Substitutions in a minibinder against a Bangiaceae protein

The target is a reverse transcriptase N-terminal domain-containing protein from Bangiaceae.

Target sequence: MMKWNNIVWKDKEIWLYKFQRKIFNLSKMGDMKTVFFIQKQLIEHENAKFLAVRKVTQDNLGKRTAGVDGISLLTPDERMDLVKNIKIDQHSDKILRVTIPKPNGSVRNLGIPTIRDRAKQCLVKFALEPQYEAFF

Starting binder sequence: EEDEDEEDEDEEFEKDYQEFKNLLRILIRFSKKGLKALKEDLEEIEEEIEEDGGDDEGREEDEELKKQIEELIEYLEQVKRESEHLLQ

The two are predicted to dock like this:
Amino acid sequence: MMKWNNIVWKDKEIWLYKFQRKIFNLSKMGDMKTVFFIQKQLIEHENAKFLAVRKVTQDNLGKRTAGVDGISLLTPDERMDLVKNIKIDQHSDKILRVTIPKPNGSVRNLGIPTIRDRAKQCLVKFALEPQYEAFF
Amino acid sequence: EEDEDEEDEDEEFEKDYQEFKNLLRILIRFSKKGLKALKEDLEEIEEEIEEDGGDDEGREEDEELKKQIEELIEYLEQVKRESEHLLQ
């Protein structure tokens, strides 16, 4: 079965580019019926879900922050589970309360949006961004 | 006859448009929730940097954390602004 580390991302990136370009061109033409339909197809598609989870877990904070890494880092299997289960609905997770130790022995408590909520936002943003850009 | 097909398309368009607006509202709500928490975090970190957390190593770690939080805030602000624009 597919594992996170064996994914060939290039095909998914090309697929997303083609969908986003389609949304952009249709938005420029004013064909909003088709734009909304294609946006729905994009948000529901496995490729877009994979790319959203990758962006939130690998492209943002996931590389550099040892303390925050332990909180915002998902294992490859957890990333696969998130892709499988992500869907856009009214539910939002509680803000994560995370404790980061300081060298002086004290601790800091932070509130951070969950990876799941950020992935949902990223997924929808993939569909909205080309429409937003067509306004220019 | 074609008028009947056009009527059905208008109803389907209106439903899709309402679903689109609901997606925008969801995105705005998620962004506002995250922004509130992150801005509180930022204020706390800035206060600790001003209080002289002790040594240079602690300050460097706090400045890096501050930068990461600021980047996430900027991302959520962008998502919120774009969604609000499209909702109008």
């Amino acid at each position: 079965m597919m594992k996170w580390n064996n994914i060939v991302w290039k095909d998914k990136e090309i697929w997303l580019y083609k969908f986003q370009r389609k949304i952009f061109n249709l938005s420029k033409m004013g064909d909003m019926k088709t734009v909304f339909f294609i946006q729905k197809q994009l948000i529901e598609h496995e490729n877009a879900k994979f790319l959203a989870v990758r962006k939130v877990t690998q492209d943002n904070l996931g590389k550099r922050t040892a303390g925050v890494d332990g909180i915002s880092l998902l294992t490859p299997d957890e990333r696969m589970d998130l892709v499988k289960n992500i869907k856009i609905d009214q539910h939002s997770d509680k803000i994560l309360r995370v404790t980061i130790p300081k060298p002086n022995g004290s601790v800091r408590n932070l509130g951070i949006p969950t990876i799941r909520d950020r992935a949902k936002q990223c997924l929808v943003k993939f569909a909205l961004e080309p429409q937003y850009e067509a306004f220019f | 006859e074609e008028d009947e097909d056009e009527e059905d398309e208008d109803e389907e368009f209106e439903k899709d448009y309402q679903e689109f607006k609901n997606l925008l509202r969801i995105l705005i709500r998620f962004s506002k929730k995250g922004l509130k928490a992150l801005k509180e975090d930022l204020e706390e970190i800035e206060e600790e940097i001003e209080e002289d957390g002790g040594d240079d190593e602690g300050r460097e770690e706090d400045e890096e954390l501050k930068k990461q939080i600021e980047e996430l805030i900027e991302y959520l602000e962008q998502v919120k602004r774009e969604s609000e624009h499209l909702l109008q």

All structures and outcomes here come from computational predictions judged at the binding interface, not from measurements.

In the first trial, p.Asp16Ala + p.Phe20Ile + p.Ile69Val in the binder is expected to leave affinity about the same. On the binder's first helix, Ile20 keeps the phenylalanine's contacts with target Phe36 and Gln39 but no longer reaches Leu128 or Gln131, while Ala16 settles against target Phe37. On the second helix, Val69 loses a faint contact and Glu64 gains a salt bridge to target Arg64. Gains may offset losses, and the starting design stays.

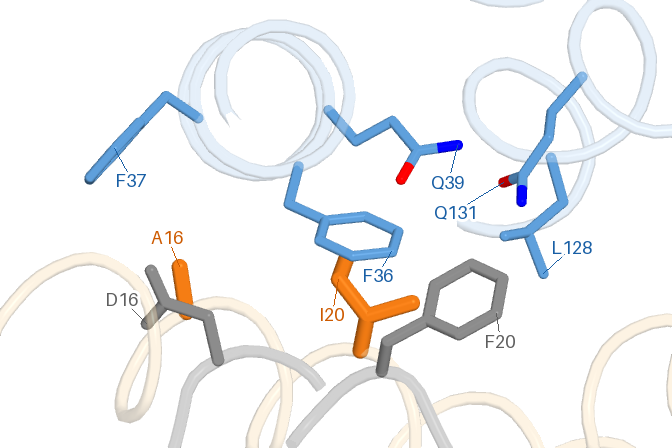
Binder p.Phe20Ile + p.Asp16Ala near target Phe36, Phe37 and Gln39, with old side chains gray, new ones orange and target residues blue. Only one of the repeated predictions is pictured each time, with dashes for its possible hydrogen bonds; the text follows the consensus of the predictions, so the two can differ.

Next comes p.Phe20Met + p.Ile26Ala + p.Lys33Arg + p.Glu82Thr, which, as modeled, greatly impairs binding. Ala26 gives up most of the isoleucine's packing against target Asp89 and Gln90. Arg33 keeps the hydrogen bonds to target Ser92 and the Asp93 backbone but leaves Ile95. Met20 touches only target Gln39, and Thr82 loses the salt bridge to target Lys125. The cost may be cumulative, and the set is discarded.

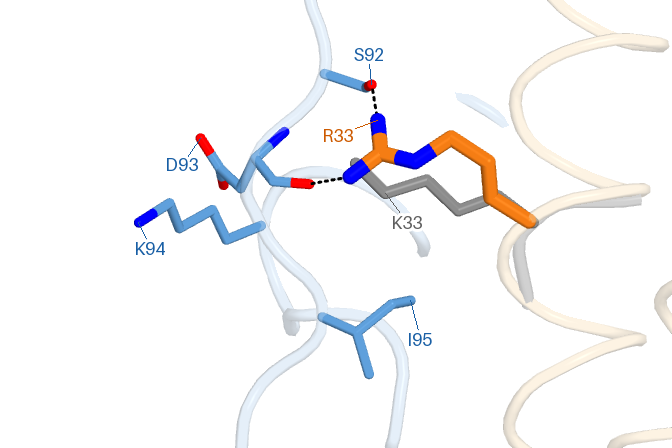
Binder p.Lys33Arg beside target Ser92, Asp93 and Ile95.

A quick look at p.Phe30Gln + p.Glu61Ile + p.Asp62Glu + p.Leu72Trp shows weaker predicted binding. The binder's Phe30 ring lies against target His91, Ser92, Asp117, Lys120 and Gln121, whereas glutamine offers only a hydrogen bond to the His91 backbone, probably a poor exchange for broad packing. Ile61 loses target Pro103, Glu62 loses the salt bridge to target Lys102, and Trp72 trades target Arg118 for Ile112. None is kept.

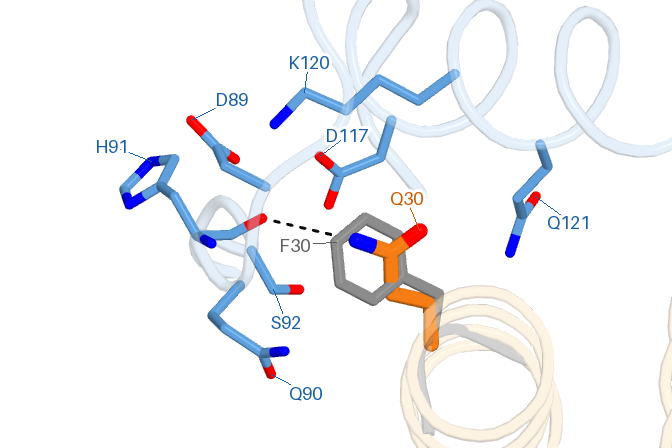
Binder p.Phe30Gln among target His91, Ser92, Asp117, Lys120 and Gln121.

The p.Glu9Gln + p.Ile26His + p.Asp41Arg + p.Leu65Met variant is dropped, being predicted to bind far worse. It has no reliable placement on the target, so its contacts are unknown. Beforehand, binder Asp41 fits against the target strand at Leu110 and Gly111 and hydrogen-bonds to the Gly111 backbone. A long, positive arginine may not suit so close an approach.

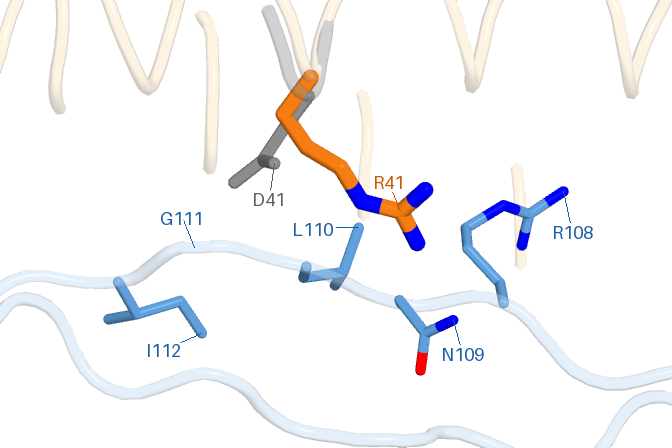
Binder p.Asp41Arg, laid onto the earlier design's pose, near target Leu110 and Gly111.

The p.Glu9Asn + p.Phe13Gln + p.Glu19Val + p.Glu71Tyr change seems to hurt in the prediction and is set aside. Binder Gln13 gains a hydrogen bond to target Lys33 but gives up the aromatic contact with Phe36, and Val19 cannot keep the glutamate's salt bridge to target Lys40. These losses plausibly matter most, since binder positions 9 and 71 only graze the target to begin with.

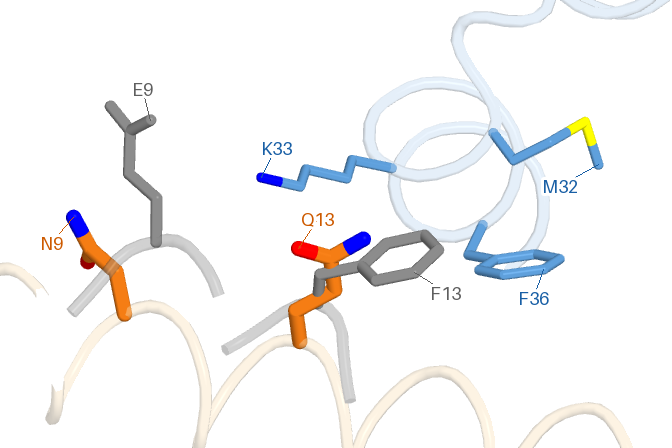
Binder p.Phe13Gln + p.Glu9Asn near target Met32, Lys33 and Phe36.

The substitutions p.Leu27Gln + p.Leu38Gln + p.Asp41Ser + p.Leu65Tyr reduce predicted affinity and are not kept. Much looks acceptable: Gln27 adds a hydrogen bond to the target's Gln121 backbone, Ser41 retains the one to Gly111, and Tyr65 extends to target Val68 and Arg108. However, Gln38 only brushes target Pro113, where leucine packs. Burying polar groups costs them their bonds to water, which may outweigh the new contacts.

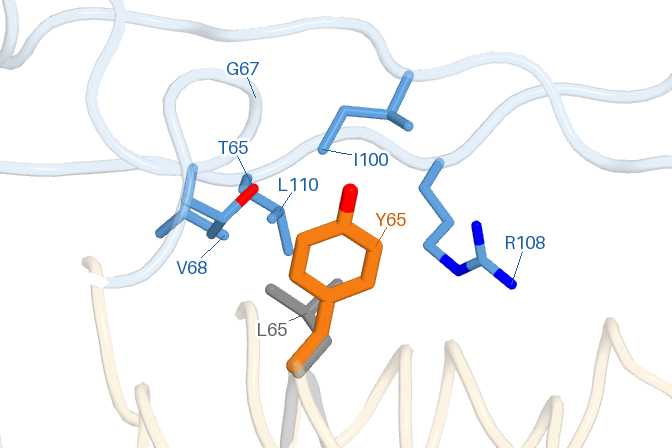
Binder p.Leu65Tyr among target Val68, Ile100, Arg108 and Leu110.

Introducing p.Phe20Leu + p.Ile69Glu + p.Leu72Asn + p.Leu76Gln in the binder is expected to lower affinity. Leu20 retains only target Phe36, and Asn72 loses target Arg118. Although Gln76 hydrogen-bonds to target Gln121, binder Glu82 and Leu86 lose target Lys125 and Phe135, respectively. Making the second helix's hydrophobic positions polar may unsettle it. The starting design remains the best design so far.

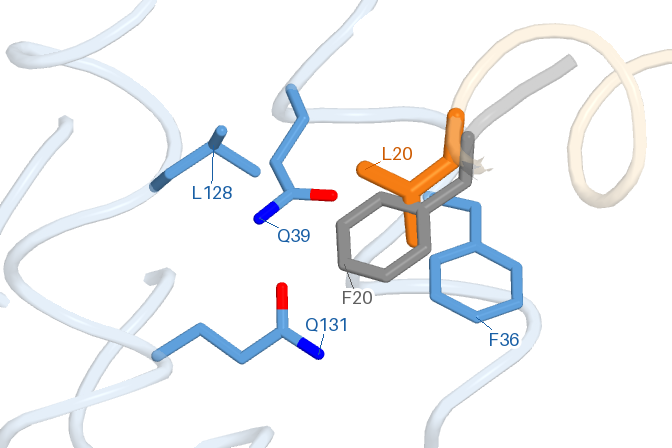
Binder p.Phe20Leu near target Phe36, Gln39, Leu128 and Gln131.

What is modeled next is p.Glu9Leu + p.Asp10Asn + p.Phe13Leu + p.Leu27Lys, and it appears to impair binding severely. No dependable complex emerges, and the set is rejected. Binder Leu27 ordinarily rests against target Gln121 and Val124, so burying a lysine's charge there is one possible cause, inseparable from the other substitutions.

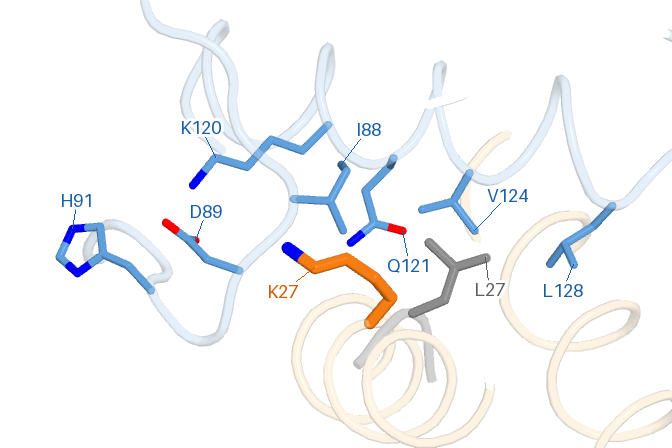
Binder p.Leu27Lys near target Lys120, Gln121 and Val124.

For p.Asp41Glu + p.Glu48Asp + p.Glu82Asp + p.Ser83Ala, the short answer is much weaker predicted binding. Every charge is preserved, yet the binder cannot be placed with confidence, leaving no contacts to explain why. Side-chain length may matter, perhaps where binder Asp41 meets the target's Gly111 backbone. Nothing is carried forward.

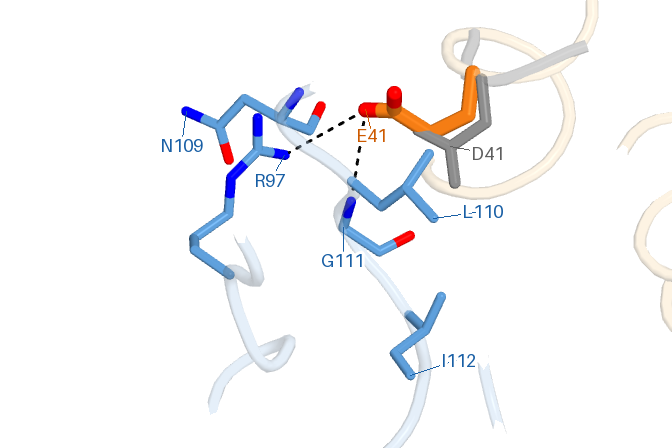
Binder p.Asp41Glu beside target Leu110, Gly111 and Ile112.

The p.Phe20Arg + p.Asp41Tyr + p.Gly53Leu + p.Gln68Gly variant is one to drop, with far worse predicted binding. Its position on the target is uncertain, so explanations are tentative. Arg20 brings charge toward target Phe36 and Leu128, Tyr41 adds bulk beside the target strand, and Gly68 removes the side chain touching target Leu61 while possibly loosening the binder's helix.

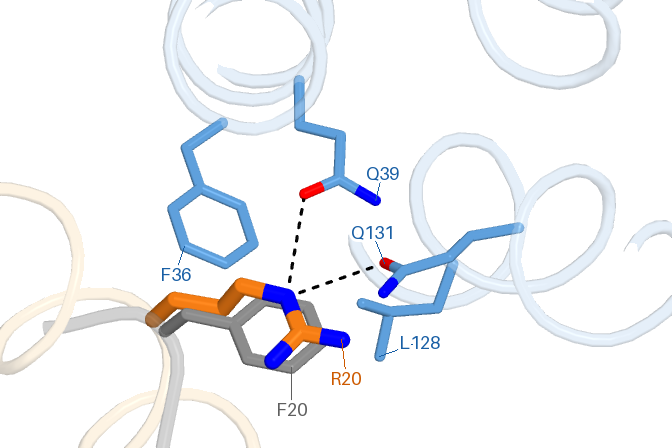
Binder p.Phe20Arg near target Phe36, Gln39, Leu128 and Gln131.

Making p.Tyr17Lys + p.Phe20Met + p.Leu24Met in the binder is expected to raise affinity. Lys17 still touches target Phe36, and Met24 still covers target Leu128. Met20 keeps target Phe36 and Gln39 and exchanges Leu128 and Gln131 for Ile43. Flexible, nonpolar methionines may fit this largely hydrophobic surface better. Met20 also appears in the unfavorable second trial, however, so the credit belongs to the combination, which becomes the best design so far.

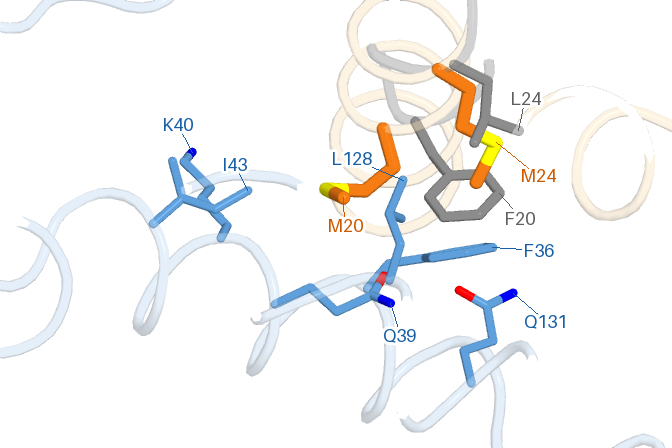
Binder p.Phe20Met + p.Leu24Met near target Phe36, Gln39, Ile43 and Leu128.

On that background, the p.Asp16Pro + p.Met24Arg + p.Leu38His change seems to hurt predicted binding greatly and is discarded. Pro16 removes the salt bridge that Asp16 now makes to target Lys40, and proline, lacking a backbone amide hydrogen, may distort the helix. His38 loses target Pro113. Arg24 gains a hydrogen bond to target Gln131 but puts a charged residue against nonpolar Leu128.

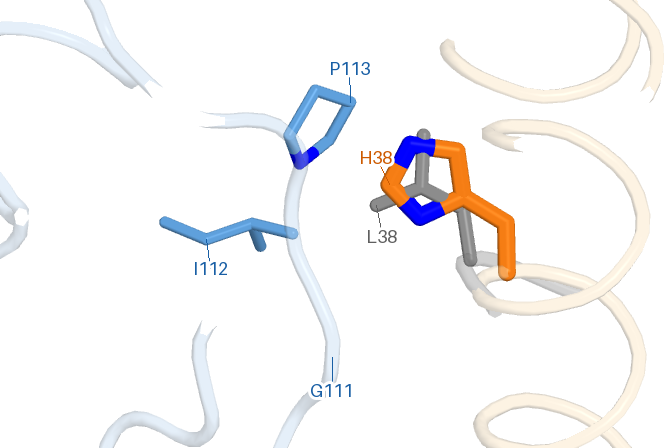
Binder p.Leu38His beside target Gly111, Ile112 and Pro113.

The substitutions p.Phe30Ile + p.Gln68Ile + p.His85Thr are roughly neutral for predicted affinity and are not adopted. Ile30 loses target His91 and Lys120 but holds Ser92, Asp117 and Gln121, suggesting that a nonpolar side chain replaces the ring better than glutamine does. Ile68 adds target Val68, which may compensate, and Thr85 keeps the histidine's contacts with target Tyr132 and Phe135.

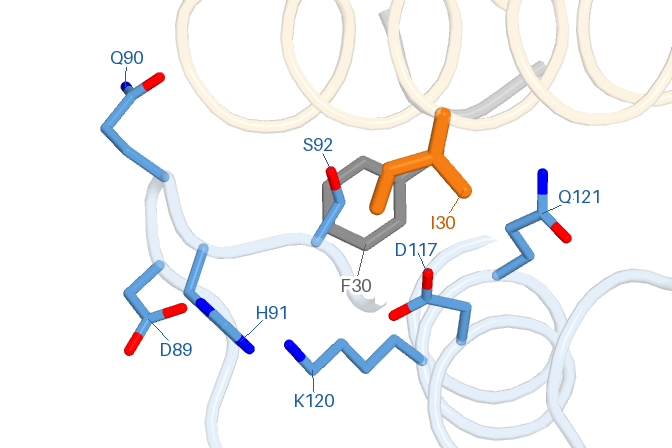
Binder p.Phe30Ile among target His91, Ser92, Asp117 and Gln121.

Introducing p.Glu9Pro + p.Leu23Ile + p.Glu48Asp + p.Tyr75Phe in the binder is expected to raise affinity. Where Tyr75 meets only target Lys125, Phe75 also lies against Gln121 and Cys122. Removing the hydroxyl may let the ring sit closer, though no trial isolates this. Ile23 keeps target Ile88 and Val124, and the shorter Asp48 still pairs with target Lys102 and Arg108. Pro9, in a loop, gives up a salt bridge to target Lys33. This set joins the best design so far.

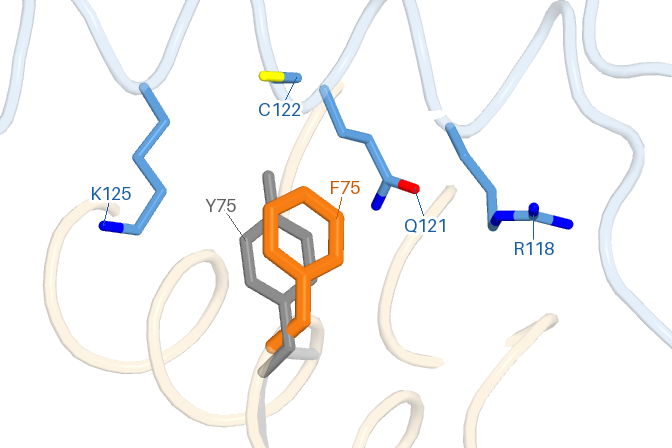
Binder p.Tyr75Phe beside target Gln121, Cys122 and Lys125.

The next model carries p.Asp16Ser + p.Met20Tyr + p.Leu27Phe + p.Ser31Asp, and its predicted binding is greatly impaired. It yields no trustworthy arrangement with the target and is rejected. Rings at binder positions 20 and 27 could crowd the interface, while Asp31 puts a charge where serine hydrogen-bonds to target Gln121. Ser16 also removes the charge that pairs with target Lys40.

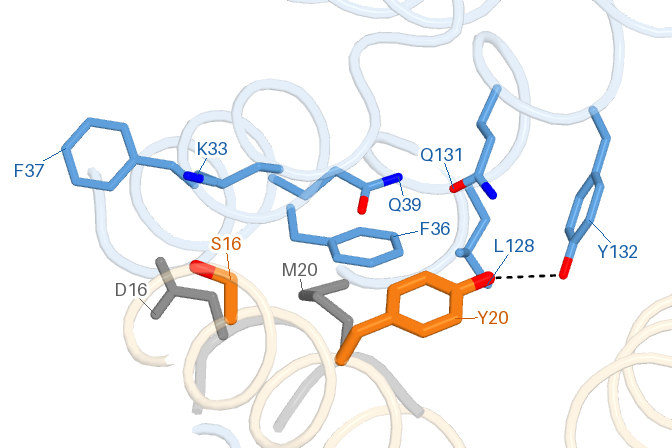
Binder p.Met20Tyr + p.Asp16Ser near target Phe36, Phe37, Gln39 and Leu128.

The p.Phe13Tyr + p.Lys33Arg + p.Glu82Gln change seems to do little to predicted binding and is not kept. Tyr13 retains its partners and adds target Met32. Arg33 preserves the lysine's contacts, this time including target Ile95, so arginine alone probably does not explain the second trial. Gln82 replaces a like-charge encounter with target Glu129 by a hydrogen bond. The contacts do not explain why no gain follows.

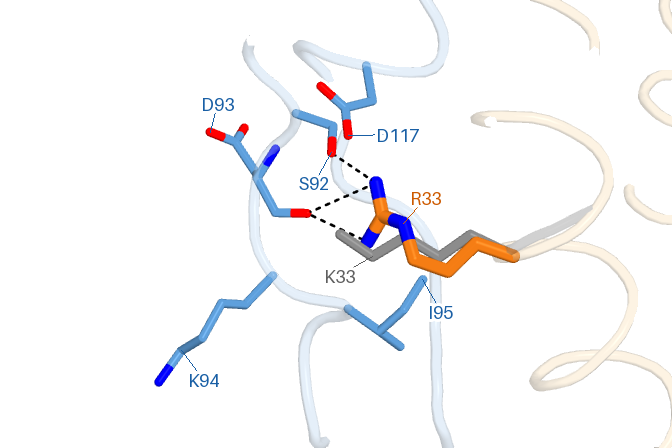
Binder p.Lys33Arg near target Ser92, Asp93, Ile95 and Asp117.

The best design overall carries p.Glu9Pro + p.Tyr17Lys + p.Phe20Met + p.Leu23Ile + p.Leu24Met + p.Glu48Asp + p.Tyr75Phe. Its interface is confidently modeled, and it is predicted to bind better than the start.

Final binder sequence: EEDEDEEDPDEEFEKDKQEMKNIMRILIRFSKKGLKALKEDLEEIEEDIEEDGGDDEGREEDEELKKQIEELIEFLEQVKRESEHLLQ

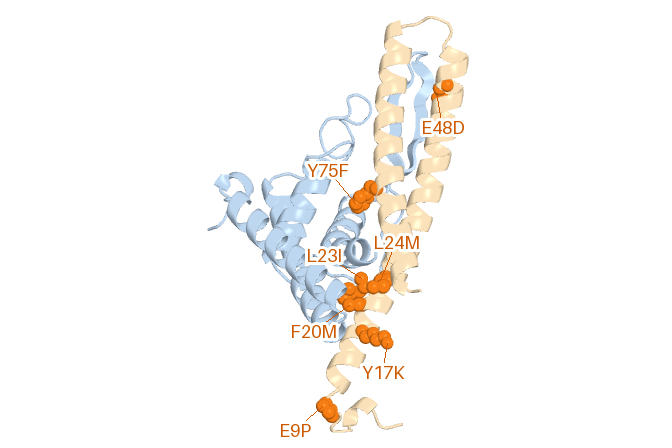
The whole final complex, with the target pale blue, the binder pale orange and side chains that differ from the start as orange spheres.

Because substitutions always come in groups here, preferences at single positions are inferences. The predictions favor a largely nonpolar face on the binder's first helix: an aromatic ring at 13 against target Phe36, methionines at 20 and 24 against target Ile43 and Leu128, branched hydrophobic residues at 23, 26 and 27, phenylalanine or isoleucine at 30, and leucine at 38 against target Pro113. On the second helix, they favor Phe75 against target Gln121, Cys122 and Lys125, with leucines retained at binder positions 65, 72 and 86.

Around that packing, they favor acidic binder residues at 16 and 19 for target Lys40, and at 48 and 62 for the basic patch of target Lys102 and Arg108. Hydrogen bonds come from binder Arg29, Ser31, lysine or arginine at 33, and a compact Asp41 against the target's Gly111 backbone. The predictions argue against larger residues at binder position 41, polar or charged replacements at 24, 27, 30 and 38, and proline within the first helix. An added hydrogen bond should not be assumed to repay lost nonpolar packing.